Nanobody variants against a stress-response A/B barrel protein

The target is a stress-response A/B barrel domain-containing protein from Pseudomonadota.

Target sequence: MFRHIVLTRFKPDVSEAQIAQLYDRLSALIDRHPGARGFLGGRSTSREQMERGFLHGFTIDFDDWTALQAYADDPDHRALSAELVESAIGGRDGLIVLDIEVPGQDDPAKP

Starting nanobody, numbered sequentially along the chain: QVQLVESGGGVVQPGRSLRLSCAASGFTLSGRYVGWYRQAPGKQRELVASIFSSDDTKRYADSVKGRFTISRDNSKNTMYLQMNSLKPEDTAVYYCATLKIGKDDYSFYWGQGTQVTVSS

Predicted complex (target, then binder):
């Protein structure tokens, strides 16, 4: 299983309401993808203040690379990704994307 | 020759209605993501309404819910935005958009925009 992590450095005039709407649309898209689940998105509340401007992030869990690729190729996902890039400082430079392999293929307790 | 052409903008009083049209040429709108966006002076372009390609679900910005309706007429290859109960804060250039076909390009085809001005 892979945990897909996206951190975003949004442009200053992008409102929290706009970001929340974008997250709602991503969440709804995930509901229609087999092998994708667990959308969580939000603003950093870190007391360490080490975000370096990447104050928002979201995560999605994928069963395998095939599930991730099916999501990545979805035209609706590509449209949402284009909106995210347009909203980020420096476009793609305002995104950090990590795919972390999650150890263990356990029951419902795994993320 | 992919083109999107908006029309139907204008100057109207608050509380009135306008209907924007977006005619597509060089490709078909059927089965594609389509959206209306707007940009007020000095602000970022924001989503107003969209139709998802996968299930035709319609989405609206909170500021326009209940007042605006997005629709698509595939037989005319045209997308519409019906704007009722217009407010001064709806003043902006309105753009229609669809996803660029192909490759790893995370961007849209945009129309030229049509001006909507709501003033007394």
């Amino acid at each position: 299983m892979f945990r897909h992590i996206v951190l975003t450095r949004f442009k200053p005039d992008v409102s929290e309401a706009q970001i929340a709407q974008l997250y709602d649309r991503l969440s709804a898209l995930i509901d229609r993808h087999p092998g994708a689940r667990g959308f969580l998105g939000g603003r950093s509340t870190s007391r360490e203040q080490m975000e370096r401007g990447f104050l928002h992030g979201f995560t999605i869990d994928f069963d395998d690379w095939t599930a991730l690729q099916a999501y990545a190729d979805d035209p609706d996902h590509r449209a949402l990704s284009a909106e995210l890039v347009e909203s980020a400082i420096g476009g793609r430079d305002g995104l950090i994307v990590l795919d972390i392999e999650v150890p263990g293929q356990d029951d419902p307790a795994k993320p | 020759q992919v083109q999107l052409v908006e029309s139907g903008g204008g100057v109207v009083q608050p509380g009135r209605s306008l209907r924007l049209s977006c005619a597509a040429s060089g490709f078909t709108l059927s089965g594609r993501y389509v959206g209306w966006y707007r940009q007020a002076p000095g602000k970022q372009r924001e989503l107003v309404a969209s139709i998802f390609s996968s299930d035709d679900t319609k989405r609206y910005a909170d500021s326009v819910k209940g007042r605006f309706t997005i629709s698509r007429d595939n037989s005319k290859n045209t997308m519409y935005l019906q704007m009722n109960s217009l407010k001064p804060e709806d003043t902006a250039v309105y753009y229609c958009a669809t996803l660029k076909i192909g490759k790893d390009d995370y961007s849209f085809y945009w129309g030229q925009g049509t001006q909507v001005t709501v003033s007394s």

All structures and binding effects described here are computed predictions, and none has been measured.

1. The S54N mutation is predicted to reduce affinity for the target. In the parent, meaning the best design so far, S54 of CDR2 hydrogen-bonds to target R32 and D76. The asparagine design cannot be placed reliably on the target, so its contacts are unknown, but the longer amide may fit poorly where a short hydroxyl sits. The starting design remains the parent.

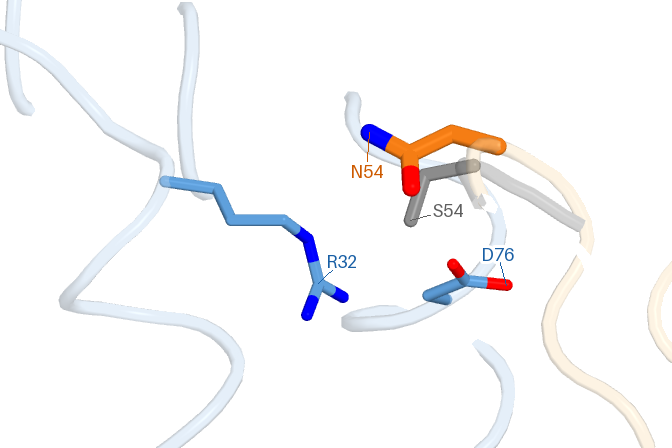
S54N overlaid on the parent's pose, with the old side chain in gray, the new one in orange and target R32 and D76 in blue. Only one of the repeated predictions is pictured each time, with dashes for its possible hydrogen bonds; the discussion ignores those that don't recur across predictions.

2. Following Y33I, the modelled complex is less stable. Y33, in CDR1, hydrogen-bonds to target R25 and rests against A79. No dependable pose emerges with isoleucine, which has neither the hydroxyl nor the reach of tyrosine and probably cannot do both jobs. Y33 stays.

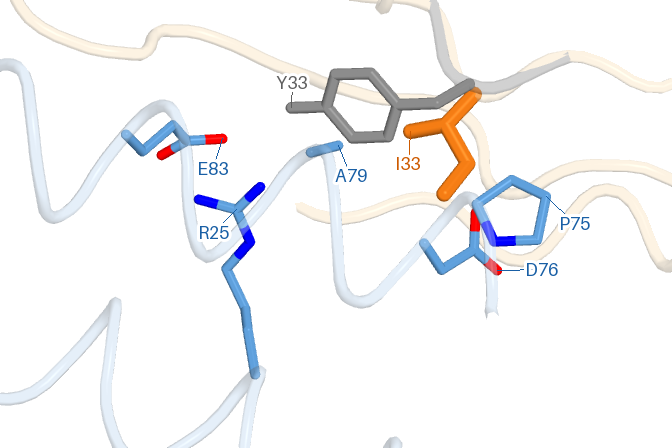
Y33I overlaid on the parent's pose, with target R25, D76, A79 and E83.

3. Bearing F52Y, the binder is expected to bind the target less strongly. F52 of CDR2 lies against target R25 and D76, whereas the placement of the tyrosine design is uncertain. Only a hydroxyl is added, which suggests that the site has little tolerance for a polar group or extra length at the ring's tip. The mutation is dropped.

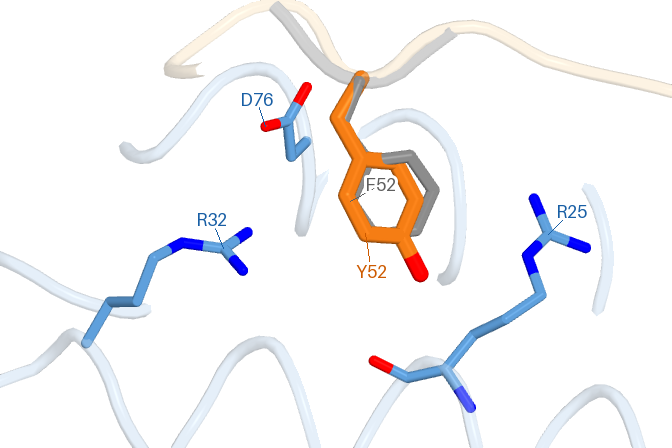
F52Y overlaid on the parent's pose, with target R25, R32 and D76.

4. The I101D form of the binder is predicted to grip the target more tightly. Neither side chain at this CDR3 position makes a lasting target contact, although binder L47, in the framework, now also touches target Q21. The local contacts do not explain the gain; a negative charge may simply suit the surroundings of an arginine-rich target surface. This design becomes the parent.

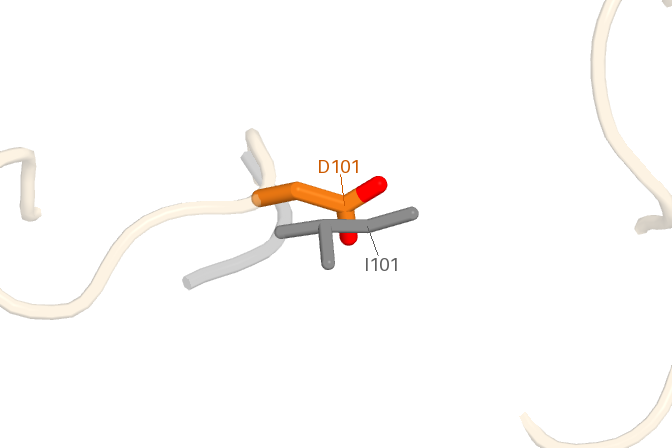
I101D, with no target residue near enough to be drawn.

5. What R59G does is reduce predicted binding. In the parent, R59 of CDR2 forms a salt bridge with target D24 and leans on R25. Glycine keeps neither interaction, and packing is also lost between binder L47 and target Q21, binder L99 and target A79, and binder F108 and target E83. Removing the arginine appears to loosen the interface well beyond its own site, and R59 is retained.

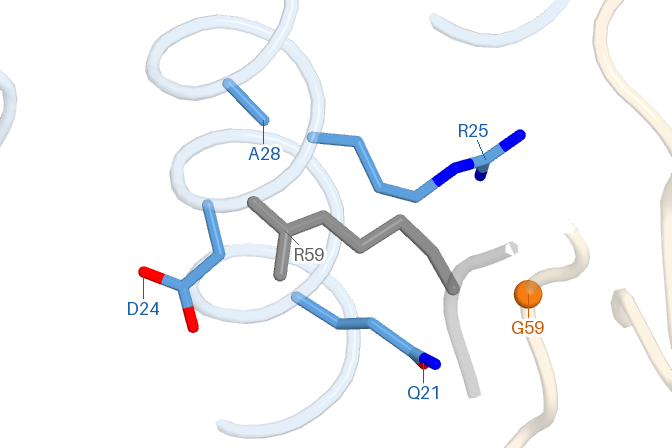
R59G with target Q21, D24, R25 and A28.

6. For S54T, computed binding improves relative to the parent. Serine in the current parent hydrogen-bonds to target R32, and threonine does the same, so the contacts offer no clear reason. One possibility is that the branched side chain steadies CDR2 while keeping a hydroxyl close to the backbone. S54T is carried forward alongside I101D.

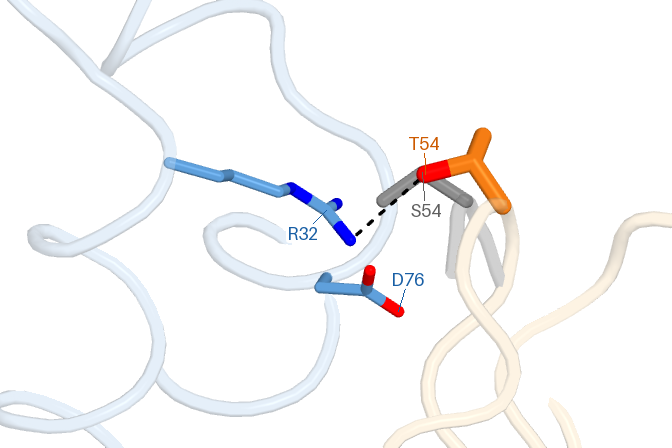
S54T with target R32 and D76.

7. The F108K mutation sharply reduces predicted affinity. F108 in CDR3 sits against target A79 and E83, and the lysine design has no well-defined pose. Lysine could in principle pair with the glutamate, but the result suggests that a broad nonpolar face against this helix matters more than a complementary charge. The parent is unchanged.

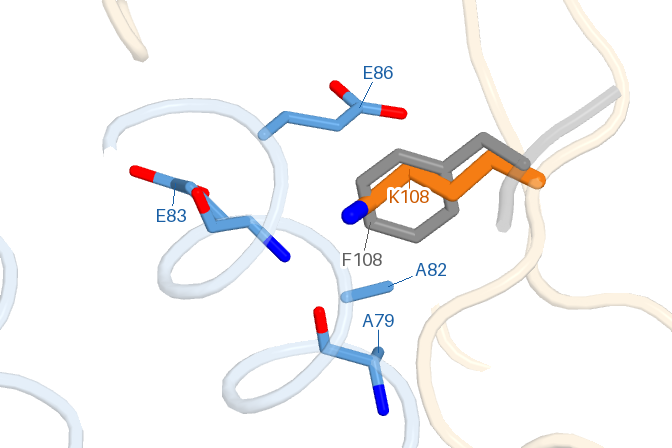
F108K overlaid on the parent's pose, with target A79, A82, E83 and E86.

8. Following L99Y, the modelled complex is more stable. L99 of CDR3 contacts target R78 and A79, and tyrosine keeps both while extending to A82. Elsewhere, binder F52 gains packing against target L80, and binder D101 forms a salt bridge with target R78. The larger ring probably covers the helix better and helps settle the surrounding loops. L99Y joins I101D and S54T in the parent.

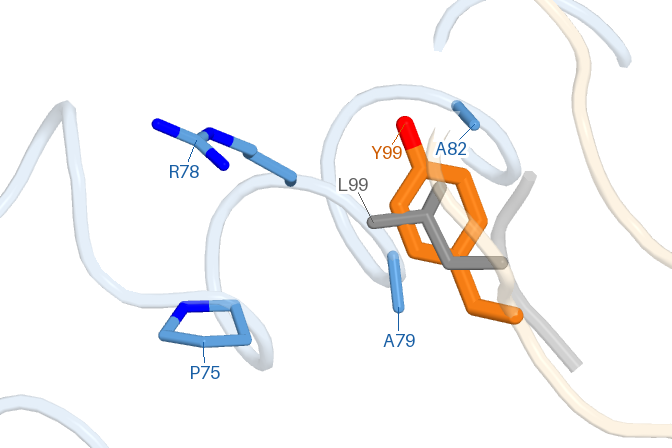
L99Y with target P75, R78, A79 and A82.

9. Bearing F52E, the binder is predicted to bind far less strongly. By now F52 nestles among target R25, A28, L29, D76 and L80, a patch with substantial nonpolar surface. The glutamate design finds no reliable placement. Burying a charge beside the leucines likely costs more than any attraction to target R25 returns, and F52 is kept.

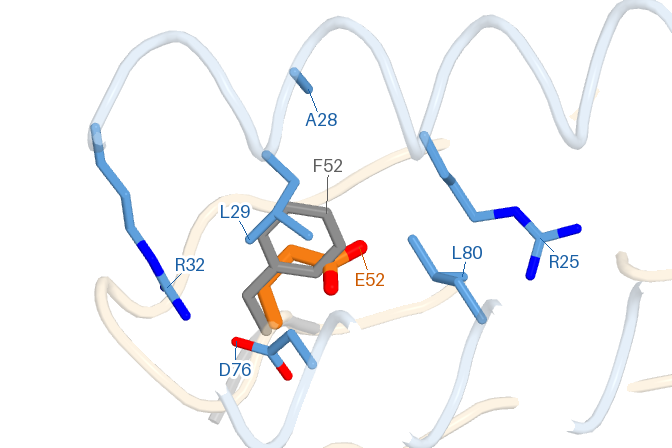
F52E overlaid on the parent's pose, with target R25, A28, L29, D76 and L80.

10. The Y33A form is expected to grip the target much less tightly. Y33 in the parent hydrogen-bonds to target R25 and packs against A79 and L80, while alanine only grazes D76 and A79. The binder shifts on the target, and its Y37, E46 and F52 lose their packing with target E83, Q18 and L80, respectively. The tyrosine thus seems to help set the orientation of the whole nanobody, and it stays.

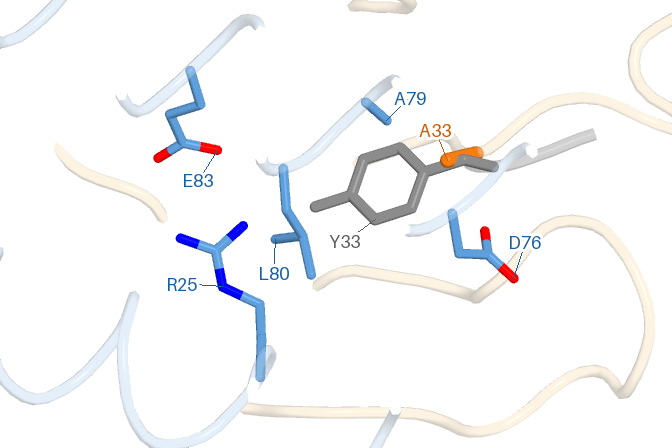
Y33A with target R25, D76, A79, L80 and E83.

11. The effect of D101N is to reduce computed binding greatly. The salt bridge from binder D101 to target R78 disappears, and asparagine makes no persistent contact in its place. Because the two side chains are nearly the same size and shape, the comparison points to the negative charge as the useful feature. The parent keeps D101.

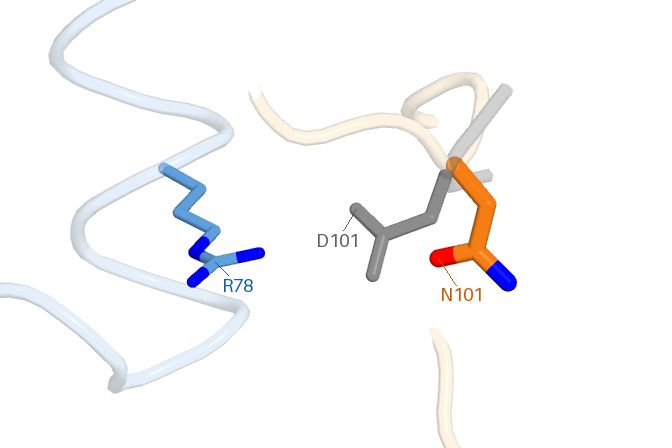
D101N with target R78.

12. For F108I, predicted binding deteriorates relative to the parent. F108 rests on target A79, whereas isoleucine merely brushes E86, and binder F52 loses contact with target L80. Hydrophobicity alone appears insufficient at this position, where the reach and flat shape of the ring probably count. The mutation is not kept.

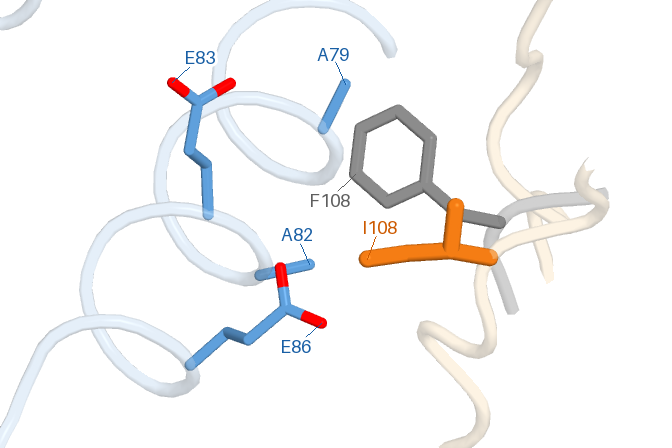
F108I with target A79, A82, E83 and E86.

13. The D105Q mutation is predicted to reduce affinity severely. D105 in CDR3 has no sustained contact with the target, yet the glutamine design cannot be positioned with confidence. Direct contacts do not account for this. The aspartate may support the loop's shape or contribute a longer-range attraction to target arginines, and it remains in the parent.

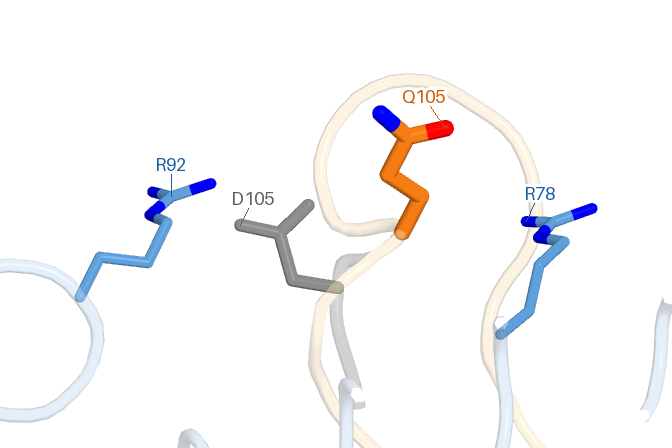
D105Q with target R78 and R92.

14. Following F108V, the modelled complex is far less stable. Valine gives up the ring's packing on target A79 and finds no steady partner. Binder F52 also parts from target L80, and target R78 loses both its packing with binder Y99 and its salt bridge with binder D101. The small side chain may leave CDR3 poorly supported against the helix, consistent with the milder loss for the larger isoleucine. F108 stays.

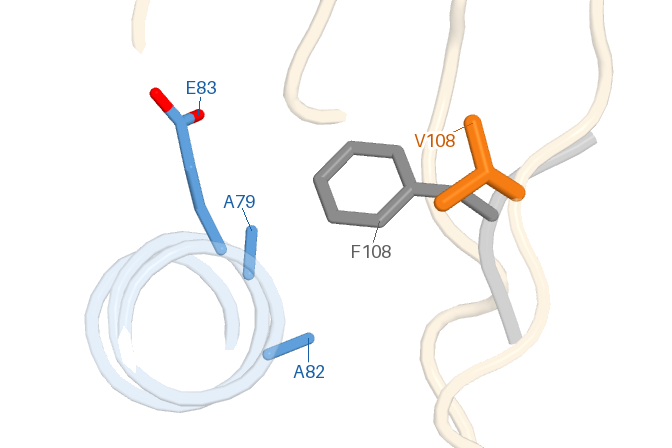
F108V with target A79, A82 and E83.

15. Bearing D101Y, the binder is expected to bind much less strongly. Tyrosine still reaches target R78, but it packs against the arginine where aspartate forms a salt bridge. Contact without the opposite charge appears to be a poor substitute, and the design is set aside.

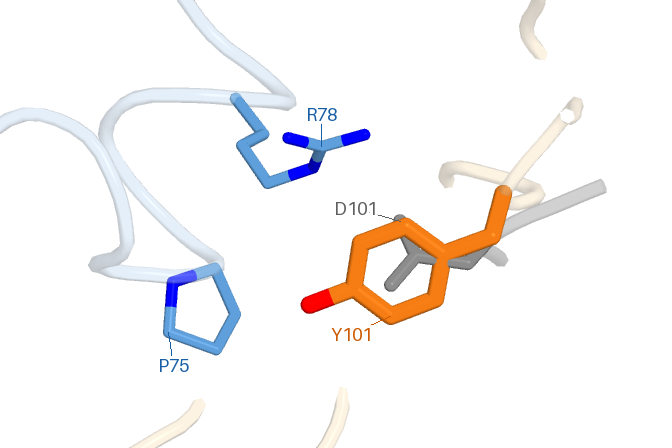
D101Y with target P75 and R78.

16. The D101F form is predicted to hold the target far less tightly. Phenylalanine cannot reproduce the salt bridge to target R78, and the design yields no trustworthy pose. Together with the asparagine and tyrosine designs, this supports a need for negative charge at binder position 101. The parent stands.

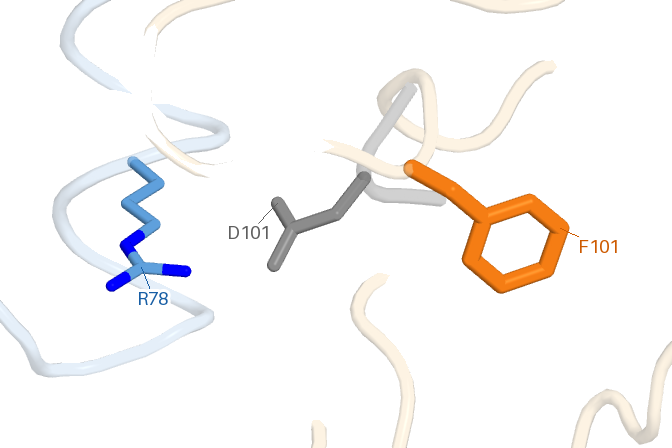
D101F with target R78.

17. What S50H does is cut modelled binding steeply. S50 in CDR2 makes only glancing contact with target R25, and histidine packs against it. Binder T54 gains a hydrogen bond to target D76, but binder E46, F52 and R59 lose packing with target Q18, L80 and R25, respectively. The bulkier ring probably crowds an arginine that other binder residues already surround. S50 is retained.

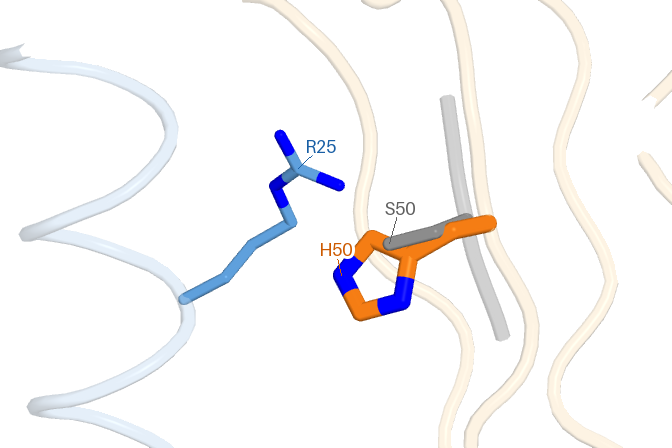
S50H with target R25.

18. For F52Q, computed binding deteriorates greatly relative to the parent. Glutamine replaces the ring that contacts target R25, A28, L29, D76 and L80, and the resulting pose is too uncertain to interpret. Since a neutral amide also fares badly, the loss with glutamate is unlikely to stem from charge alone; the site seems to need the nonpolar ring. F52 stays.

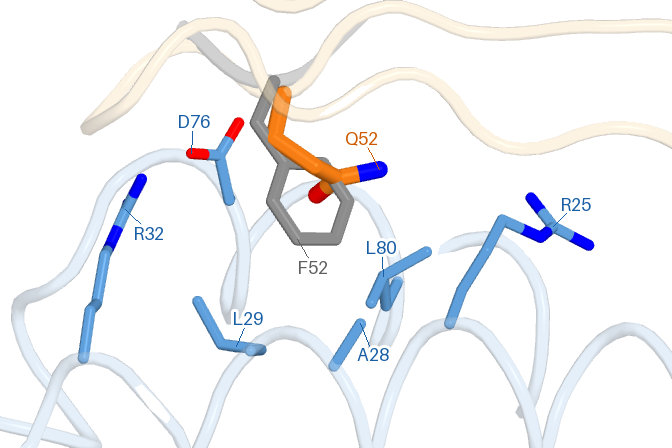
F52Q overlaid on the parent's pose, with target R25, A28, L29, D76 and L80.

19. The S53N mutation strongly reduces predicted affinity. Both serine and asparagine at this CDR2 position make backbone and side-chain hydrogen bonds to target D76, and binder T54 even gains a bond to the same aspartate. The contacts leave the loss unexplained, although fitting the larger amide might strain the loop. The mutation is dropped.

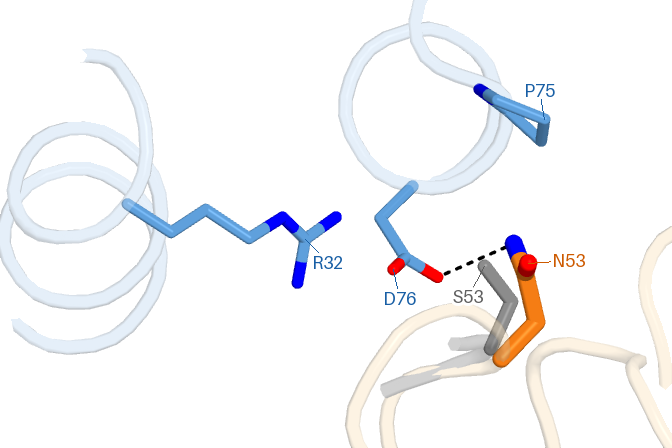
S53N with target R32, P75 and D76.

The best design overall is design 8, which carries S54T/L99Y/I101D. It is predicted to bind far better than the starting nanobody, and its interface is modelled with confidence.

Final sequence: QVQLVESGGGVVQPGRSLRLSCAASGFTLSGRYVGWYRQAPGKQRELVASIFSTDDTKRYADSVKGRFTISRDNSKNTMYLQMNSLKPEDTAVYYCATYKDGKDDYSFYWGQGTQVTVSS

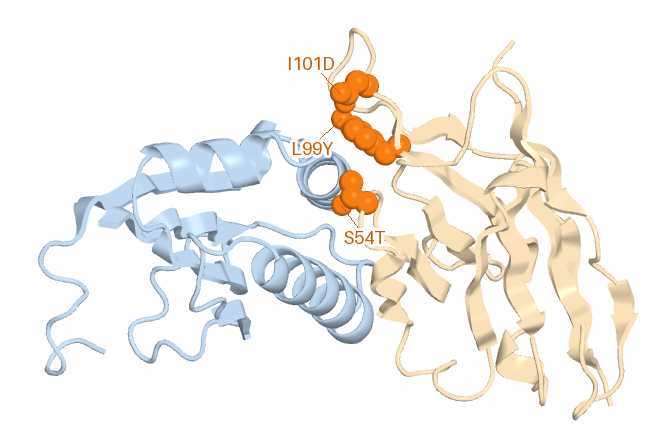
The final complex, with the target in pale blue, the binder in pale orange and the S54T/L99Y/I101D side chains as orange spheres.

The predictions favor a binder that lays aromatic side chains across the target's helices. Binder F52 covers the patch around target A28, L29 and L80, while binder Y33 packs against target A79 and L80 and hydrogen-bonds to R25. From CDR3, Y99 spans target R78, A79 and A82 and does better than leucine, and binder F108 rests on target A79. Every replacement tried at binder positions 33, 52 and 108 scores worse, including the conservative F52Y.

Around this core, the predictions favor complementary charges and small hydroxyl side chains. Binder D101 pairs with target R78, and binder R59 with target D24. In CDR2, serine at 53 suits target D76, and threonine is the best residue tried at 54, beside target R32. The model also shows a salt bridge from binder D55 to target R32, packing of binder Y106 on target A82 and V85, and framework contacts with target D13, Q18, Q21, R25 and E83, but no mutation tests their importance.

The changes to avoid, on these predictions, are shrinking the core rings or making them more polar, removing the charge at binder position 59 or 101, putting asparagine at 53 or 54, and crowding position 50 with a bulky residue such as histidine. Binder D105 is also best kept, even though it has no steady partner on the target.